# Antibody Fv variants against a SnoaL-like domain-containing protein

The starting design is an antibody Fv, with a heavy chain (HC) and a light chain (LC), that has no reliably modelled position on its target, a SnoaL-like domain-containing protein from Pseudomonadota. All structures and binding outcomes here are computed predictions, and none is measured experimentally.

Target sequence: MTNRSNLDIVRATYEGKSEDNGRNLLAALAPDAEWTEAAGFPYAGTYVGPQAIVENVFQRLGSEWDGYRAAVDRYFVDGDNVVAQGFYHGTYRATGKSFTASFAHVYTLKDGKIVKFEQIVDSAKVWEAMRA

Starting design: VH: QITLKESGPTLVKPTQTLTLTCTVSGFDVAFFYMHWIRQPPGKALEWLGVISPSGTTNYNAAFMSRLTITKDNSKNQVVLTMNNMDPVDTATYYCARQDLFTYYLAYWGQGTLVTVSS VL: DIQMTQSPSSLSASVGDRVTITCKASQDIGIMLAWYQQKPGKAPKLLIYDARKLETGVPDRFSGSGYGTDFTFTISSLQPEDIATYFCQQYFSLGQTFGQGTKLEIK

Co-folded model of the target and the binder:
Amino acid sequence: MTNRSNLDIVRATYEGKSEDNGRNLLAALAPDAEWTEAAGFPYAGTYVGPQAIVENVFQRLGSEWDGYRAAVDRYFVDGDNVVAQGFYHGTYRATGKSFTASFAHVYTLKDGKIVKFEQIVDSAKVWEAMRA
Amino acid sequence: QITLKESGPTLVKPTQTLTLTCTVSGFDVAFFYMHWIRQPPGKALEWLGVISPSGTTNYNAAFMSRLTITKDNSKNQVVLTMNNMDPVDTATYYCARQDLFTYYLAYWGQGTLVTVSS
Amino acid sequence: DIQMTQSPSSLSASVGDRVTITCKASQDIGIMLAWYQQKPGKAPKLLIYDARKLETGVPDRFSGSGYGTDFTFTISSLQPEDIATYFCQQYFSLGQTFGQGTKLEIK
Repeated sequence: MTNRSNLDIVRATYEGKSEDNGRNLLAALAPDAEWTEAAGFPYAGTYVGPQAIVENVFQRLGSEWDGYRAAVDRYFVDGDNVVAQGFYHGTYRATGKSFTASFAHVYTLKDGKIVKFEQIVDSAKVWEAMRA
Repeated sequence: QITLKESGPTLVKPTQTLTLTCTVSGFDVAFFYMHWIRQPPGKALEWLGVISPSGTTNYNAAFMSRLTITKDNSKNQVVLTMNNMDPVDTATYYCARQDLFTYYLAYWGQGTLVTVSS
Repeated sequence: DIQMTQSPSSLSASVGDRVTITCKASQDIGIMLAWYQQKPGKAPKLLIYDARKLETGVPDRFSGSGYGTDFTFTISSLQPEDIATYFCQQYFSLGQTFGQGTKLEIK
């Protein structure tokens, strides 16, 4: 795995089954990885390390949304950076409203590990689904 | 290969404290929610509680006054402690792992019989 | 607490029969429901997650459907090895709960 391209590492976190994507992400995260959810997003903040990421991002998404997923359309690679561009889909459980929101995920990798993640997202679509 | 194994089987006298250890392999317990579930003979599964990756716990209200879940990430172990055992607590006890993105319990231990009797 | 009400509590059917088991949640849980098979003396085995998705290695005679509060588990053609108790389980919240189970026997 340490010989995989940065692109292959990032693709493995989106393109398989949910369980496989999760395992691949955990294996790729550096222990001190900085994971930033966009300032306008419901779960905005910077979370450091896999434990904080699981608890503050993935658990919240899993508990509050039906079928929340990131569907990547294309990737861009520049040196140590990989950008995944696509659309989120999901249904907010409390309202029953579905949404589609564009995103860009910016990954920085070092030595085959993700050291930084930054989300850019159309947060208005997400909030719209959450409002009664 | 992912495995979970509960300690025991265990015979406990009424009023004594039960301690069960779940030892896991094939994954790092530091990154997953870990659950304890029990099943009294011939009865439904009862969820007891969960411990988060960072060590935060959540317990079934019916058991919370006498239930403690802890873990040791360096040993890949999760520990259930249950005080003041009673014969009605006789059951098979299971540990189980919750997935990161999918909140079902795909991986269960084999279970361990706990018998509470004089 | 989210209550899971499962029916029937027991069921007898012949090999080749279509078998249907239902679960009802006390509140909307979306698709956050799993179905398990438990044989005597064994831990539950996951069959279906997210209401309708088959776990890897599970035969396609097993299926699930439903959304919100009402869920159905189906065996399209019962086989002798399907003798077991079947449970639903919600995972909408950390306080997960199980149906009381359906004991399936073959005539």

Numbering runs sequentially along each chain. Binder residues carry an HC or LC prefix, and residues without one belong to the target. Each step applies one or more swaps to the baseline, the best design up to that point.

## CDR-H3, CDR-H1 and the light-chain loops

Binding after HC Leu100Tyr/LC Ile29Glu is predicted to be weaker. The swaps put a larger, aromatic side chain in CDR-H3 and replace a hydrophobic one in CDR-L1 with a negative charge. Neither the variant nor the starting design docks convincingly, so contacts cannot explain the decline. The starting design remains the baseline.

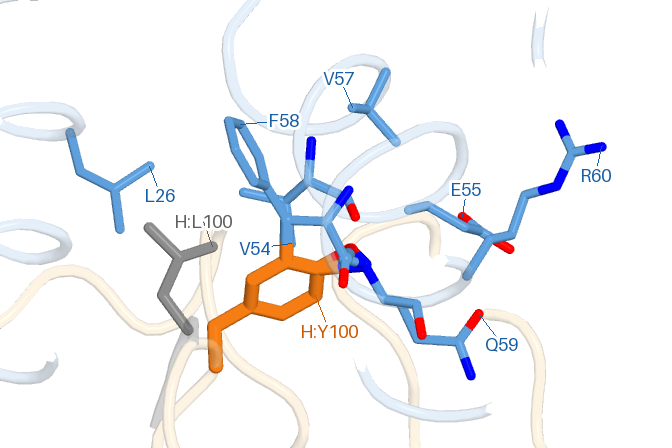
HC Leu100Tyr is shown with the old side chain in gray, the new one in orange and target residues, including Leu26, Val54 and Phe58, in blue. Dashes in these pictures mark polar contacts in a single prediction; the text counts only contacts that most of the models share.

In the presence of LC Gly30Leu, modelled binding to the target appears diminished. Leucine adds a branched hydrophobic side chain to CDR-L1 and restricts a flexible backbone position. The placement of the Fv remains uncertain, leaving no contact to account for the result, and the swap is not kept.

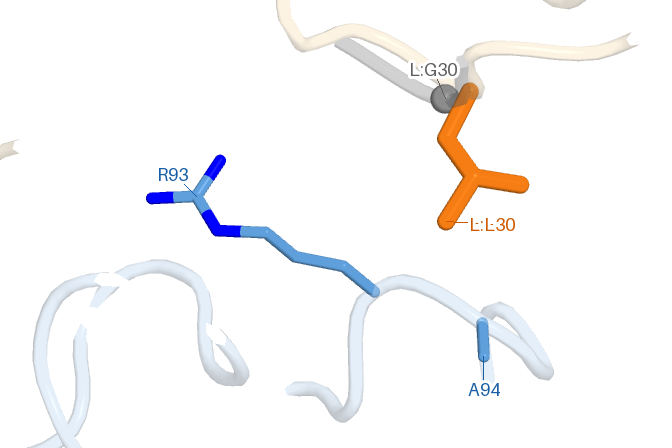
LC Gly30Leu is shown near Arg93 and Ala94, with the old binder laid onto the new pose.

On this prediction, HC Phe32Asn/HC Leu100Phe would make binding weaker. CDR-H1 trades an aromatic ring for a small polar amide, while CDR-H3 gains a ring. With no dependable pose before or after, the cause is unresolved, and the baseline stands.

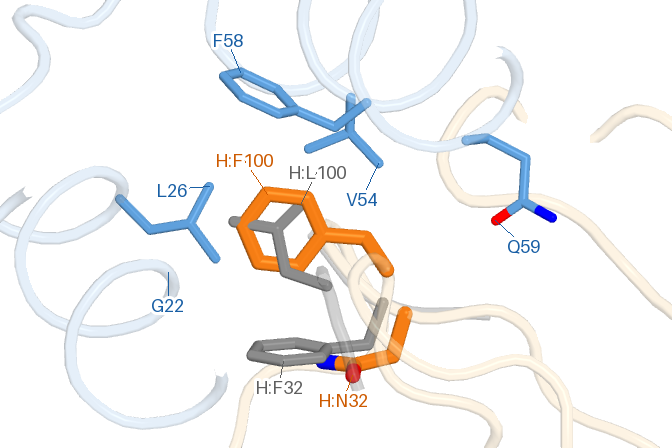
HC Phe32Asn/HC Leu100Phe is shown with Gly22, Leu26, Val54, Phe58 and Gln59.

Binding after LC Ile31Leu/LC Leu94Ile is computed to be weaker. These swaps, in CDR-L1 and CDR-L3, preserve size and hydrophobicity and move only the branch point of each side chain. The complex is still too poorly defined to suggest a reason, and both are dropped.

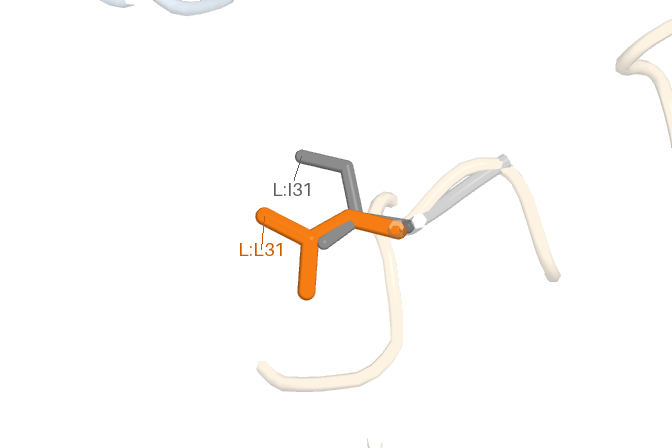
LC Ile31Leu is shown with the old binder laid onto the new pose and no target residue near enough to draw.

In the presence of HC Asp99Ser, predicted binding appears greatly enhanced. The Fv now adopts a well-defined pose, although the new CDR-H3 serine makes no persistent target contact. Glu19 lies nearby, so a plausible inference is that the aspartate repels this acidic residue and a small, neutral side chain lets the loop settle. The variant becomes the baseline.

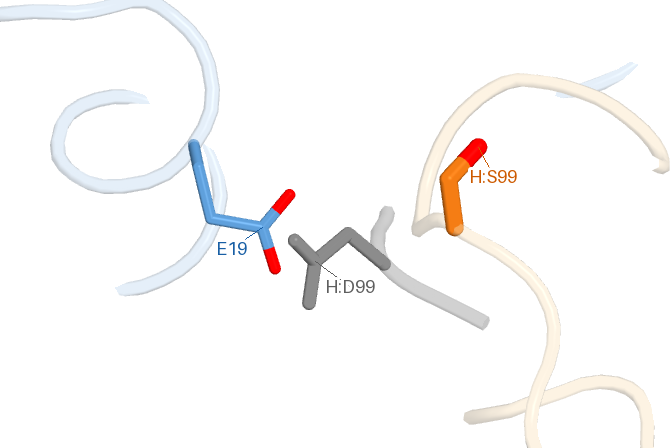
HC Asp99Ser is shown beside Glu19.

On this prediction, LC Gly30Leu, now added to HC Asp99Ser, would make binding stronger. Glycine has no lasting contact here, whereas leucine rests against Arg93 and Ala94 in a target loop, probably using the aliphatic part of the arginine and the alanine methyl group. The same swap is unfavorable in the starting design, which suggests that it helps only once the Fv is seated. LC Leu30 is carried forward.

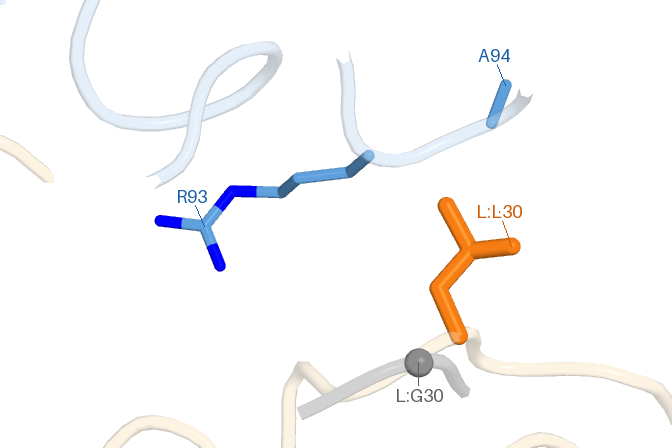
LC Gly30Leu is shown with Arg93 and Ala94.

## CDR-H3 with CDR-H2 and neighboring loops

Binding after HC Leu100Ile/LC Leu30Tyr is predicted to be much weaker. In the baseline, HC Leu100 lies against Gly22 and Phe58 on the target helices, and LC Leu30 meets Arg93 and Ala94. The variant loses its defined pose. Branching closer to the backbone in CDR-H3, the bulkier ring in CDR-L1, or both may spoil the fit, and neither swap is kept.

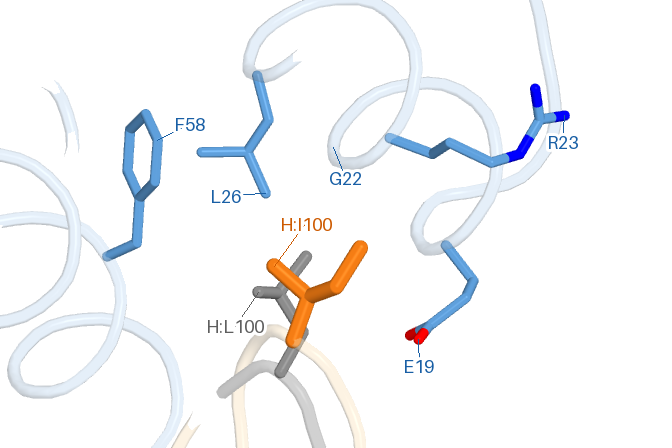
HC Leu100Ile is shown with Glu19, Gly22, Arg23, Leu26 and Phe58.

In the presence of HC Ser52Tyr/HC Leu100Gly, modelled binding appears sharply diminished. HC Ser52 in CDR-H2 hydrogen-bonds to Glu55, a role for which tyrosine may be too long, and glycine removes the side chain that covers Gly22 and Phe58. Either change could explain why the Fv can no longer be placed reliably. The baseline is unchanged.

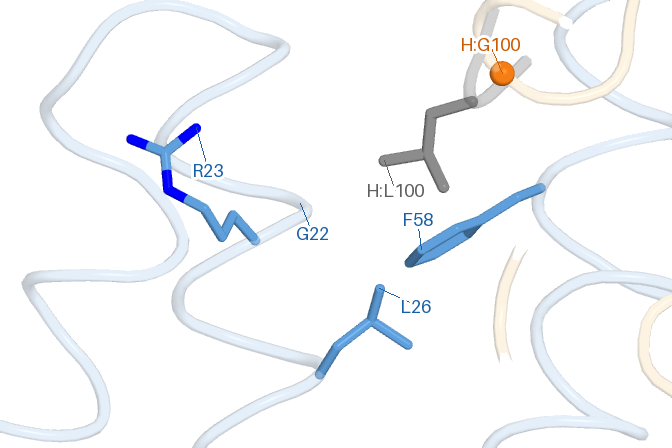
HC Leu100Gly is shown near Gly22, Arg23, Leu26 and Phe58, with the variant laid onto the earlier design's pose.

On this prediction, HC Thr102Gly/HC Tyr103Lys would make binding stronger. CDR-H3 gives up the threonine's hydrogen bond to Ser63 and the tyrosine's packing against Gln59. The glycine only grazes Gln59, the lysine only grazes Gln59 and Ser63, and HC Phe101 leaves Ser18. In exchange, the backbones of HC Ser99 and HC Leu100 hydrogen-bond to Gln59, and HC Leu100 reaches Val54. The pair seems to let the loop reseat itself, although neither swap can be credited alone. Both join the baseline.

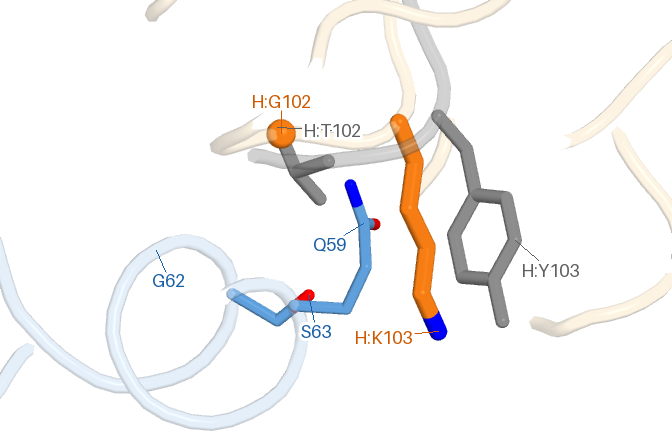
HC Thr102Gly/HC Tyr103Lys is shown with Gln59, Gly62 and Ser63.

Binding after HC Gln98Met/HC Phe101Leu is expected to be much weaker. Within CDR-H3, methionine cannot reproduce the glutamine's hydrogen bond to Gln59 and merely brushes that residue. Leucine keeps the phenylalanine's contact with Phe58 but not with Gly22. The backbone hydrogen bond from HC Pro53 to Gln51 also disappears, suggesting a shift that extends to CDR-H2. The pair is rejected.

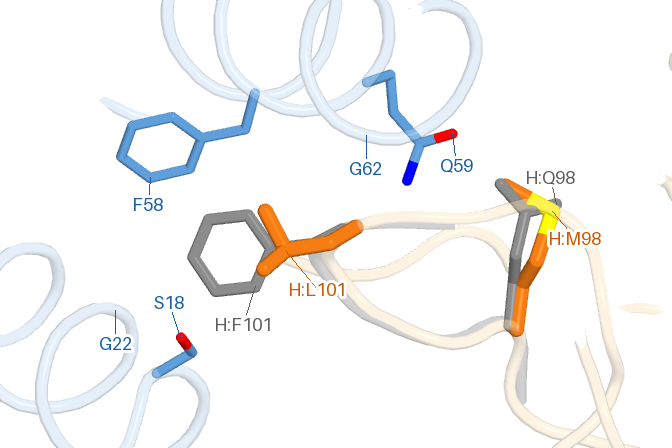
HC Gln98Met/HC Phe101Leu is shown with Ser18, Gly22, Phe58, Gln59 and Gly62.

In the presence of HC Pro53Met/HC Gly102Ser, computed binding appears greatly diminished. In the baseline, HC Pro53 of CDR-H2 sits against Gln51 and Glu55 and hydrogen-bonds to Gln51 through its backbone, while HC Gly102 of CDR-H3 lightly contacts Gln59. The variant has no trustworthy pose. Proline and glycine both have unusual backbone preferences, so replacing either may alter the shape of its loop. Both residues are retained.

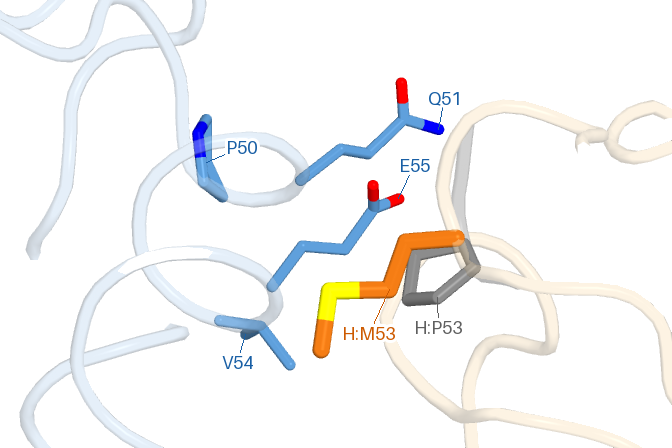
HC Pro53Met is shown near Pro50, Gln51, Val54 and Glu55, with the variant laid onto the earlier design's pose.

On this prediction, HC Tyr33Asn/LC Leu30Trp would make binding far weaker. The HC Tyr33 ring in CDR-H1 lies across Glu55 and Gln59, a span that asparagine is probably too short to cover. Tryptophan may also crowd the CDR-L1 contact with Arg93 and Ala94. Docking becomes uncertain and the effects cannot be separated, so the baseline stands.

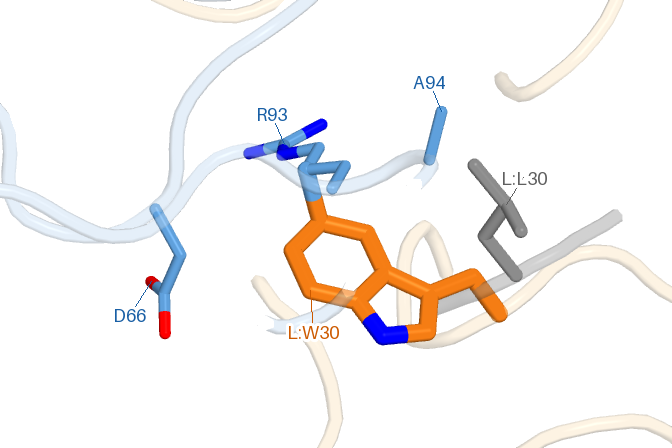
LC Leu30Trp is shown with Asp66, Arg93 and Ala94.

Binding after HC Phe101Gln is predicted to be much weaker. The CDR-H3 ring's packing against Gly22 and Phe58 gives way to glancing contacts with Ser18, Glu19, Gly62 and Ser63, and HC Ser99 loses its backbone hydrogen bond to Gln59. This isolated swap suggests that the patch needs a large nonpolar surface, consistent with the shorter reach of leucine at the same position. Phenylalanine stays.

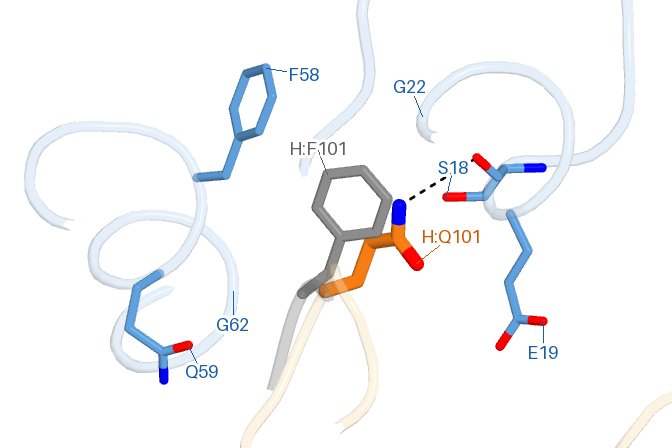
HC Phe101Gln is shown with Ser18, Glu19, Gly22, Phe58, Gln59 and Gly62.

## CDR-L1 and the heavy-chain face of the interface

In the presence of HC Leu100Glu/LC Ile31Leu, modelled binding appears severely diminished. The baseline's HC Leu100 nestles among Gly22, Leu26, Val54 and Phe58, and LC Ile31 lies against Asp66 and Arg93. No dependable pose survives the swaps. Burying a carboxylate in a hydrophobic patch near Glu19 is likely to be costly, although the CDR-L1 change may also contribute. Neither is carried forward.

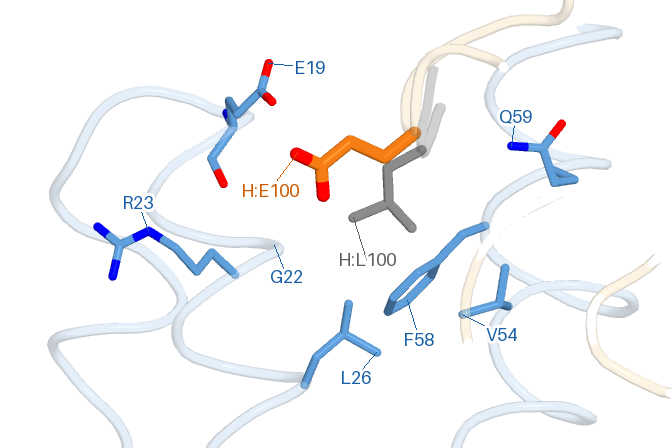
HC Leu100Glu is shown near residues including Glu19, Leu26, Val54 and Phe58, with the variant laid onto the earlier design's pose.

On this prediction, LC Leu30Phe would make binding weaker. The ring keeps the leucine's contact with Ala94 but loses Arg93. Elsewhere, HC Phe31 parts from Gln51, and the salt bridge between HC Arg97 and Glu19 is lost. A rigid aromatic group seems to fit this target loop less well than leucine and may shift the Fv. The baseline keeps LC Leu30.

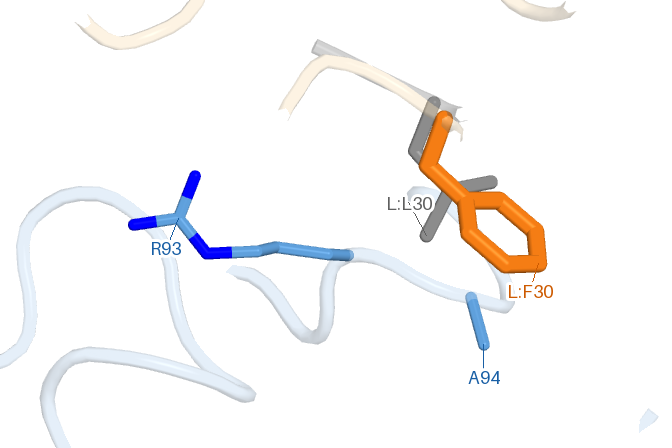
LC Leu30Phe is shown with Arg93 and Ala94.

Binding after HC Leu100Tyr/HC Tyr107Thr is computed to be much weaker. HC Tyr100 still meets Gly22 and Leu26 but exchanges Val54 and Phe58 for Glu19 and Arg23, and its backbone hydrogen bond moves from Gln59 to Glu19. At the end of CDR-H3, the threonine lacks the old tyrosine's faint contact with Glu19. HC Phe101 gains Ser18, but HC Ser99 loses its backbone bond to Gln59 and LC Leu30 leaves Ala94. The loop appears to be drawn away from the helix bearing Phe58, and the pair is dropped.

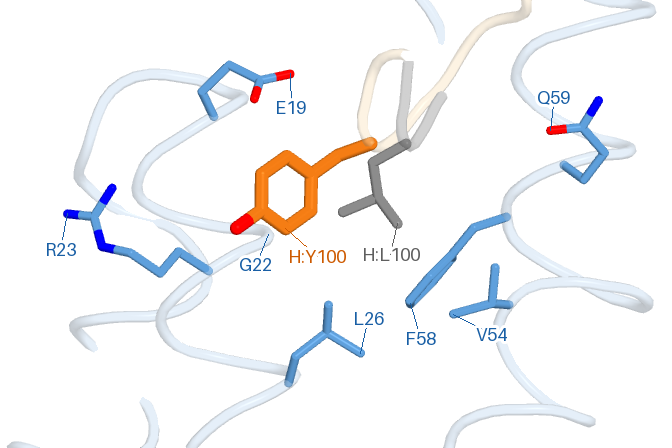
HC Leu100Tyr is shown with Glu19, Gly22, Arg23, Leu26, Val54, Phe58 and Gln59.

In the presence of HC Phe32Tyr/LC Met32Ser, predicted binding appears greatly enhanced. Both positions nevertheless lose direct contact. In CDR-H1, the phenylalanine skims Leu26 while the tyrosine has no consistent partner. In CDR-L1, the methionine presses against Ser63 and Arg93 while the serine only just reaches Arg93. The HC Phe31 contact with Gln51 and the HC Arg97 salt bridge to Glu19 also go.

The gains lie in CDR-H3, where HC Ser99 hydrogen-bonds to Glu19, HC Phe101 rests against Glu19, and the HC Gly102 backbone hydrogen-bonds to Gln59. The benefit is therefore probably indirect, through better seating of that loop, and cannot be assigned to either swap. Both are kept.

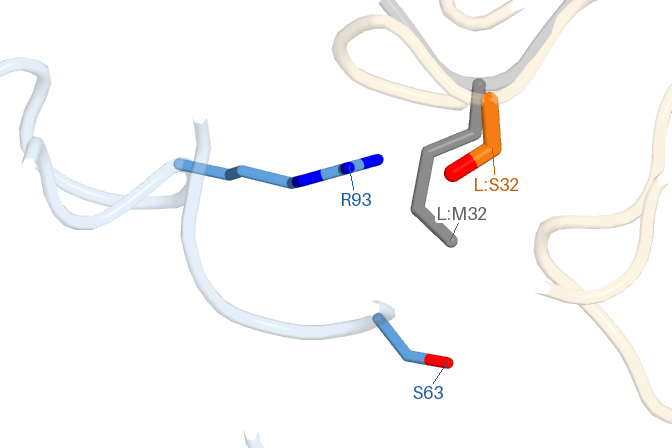
LC Met32Ser is shown with Ser63 and Arg93.

## The whole interface

The best design overall carries HC Phe32Tyr/HC Asp99Ser/HC Thr102Gly/HC Tyr103Lys and LC Gly30Leu/LC Met32Ser. It is predicted to bind far more strongly than the starting design, through a confidently modelled interface.

Final design: VH: QITLKESGPTLVKPTQTLTLTCTVSGFDVAFYYMHWIRQPPGKALEWLGVISPSGTTNYNAAFMSRLTITKDNSKNQVVLTMNNMDPVDTATYYCARQSLFGKYLAYWGQGTLVTVSS VL: DIQMTQSPSSLSASVGDRVTITCKASQDILISLAWYQQKPGKAPKLLIYDARKLETGVPDRFSGSGYGTDFTFTISSLQPEDIATYFCQQYFSLGQTFGQGTKLEIK

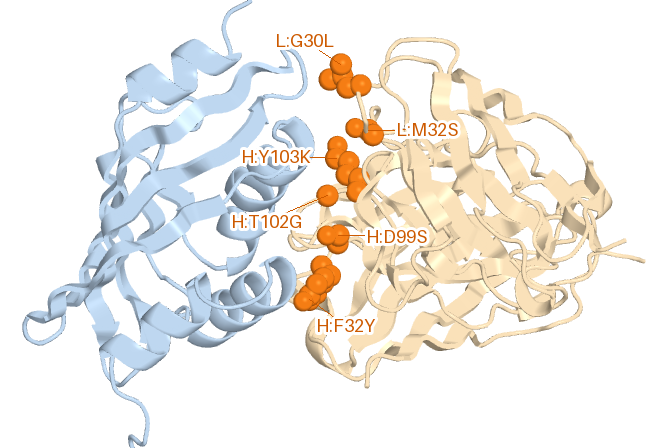
The final complex is shown with the target in pale blue, the binder in pale orange and the side chains that differ from the start as orange spheres.

The predictions favor a hydrophobic CDR-H3 tip on the target helices, with leucine at HC 100 against Gly22, Leu26, Val54 and Phe58, and phenylalanine at HC 101 against Ser18, Glu19, Gly22 and Phe58. Around the tip they favor a small, neutral serine at HC 99 beside Glu19, glutamine at HC 98 to hydrogen-bond with Gln59, and the pairing of HC Gly102 with HC Lys103, which seems to bring the loop backbone to Gln59.

The other heavy-chain loops supply rings and short polar groups. HC Phe31 covers Leu26 and Pro50, and HC Tyr33 covers Glu55 and Gln59. HC Ser52 and HC Ser54 hydrogen-bond to Glu55, and the backbones of HC Ala30 and HC Pro53 to Gln51.

On the target loops, the models favor medium-sized aliphatic side chains, with LC Leu30 on Arg93 and Ala94 and LC Ile31 on Asp66 and Arg93. The neighboring LC Ser32 is favored in combination with HC Tyr32. Polar contacts, untested by any swap, complete the site: LC Arg52 and LC Lys53 form salt bridges with Asp66, LC Asp50 pairs with Arg93 despite lying near Asp66, and framework LC Tyr67 hydrogen-bonds to the Arg93 backbone.

The predictions most directly disfavor aspartate at HC 99, a polar amide at HC 101 and an aromatic ring at LC 30. On the evidence of paired swaps only, they also argue against replacing HC Leu100, HC Tyr33, HC Ser52, HC Pro53, HC Gln98 or LC Ile31.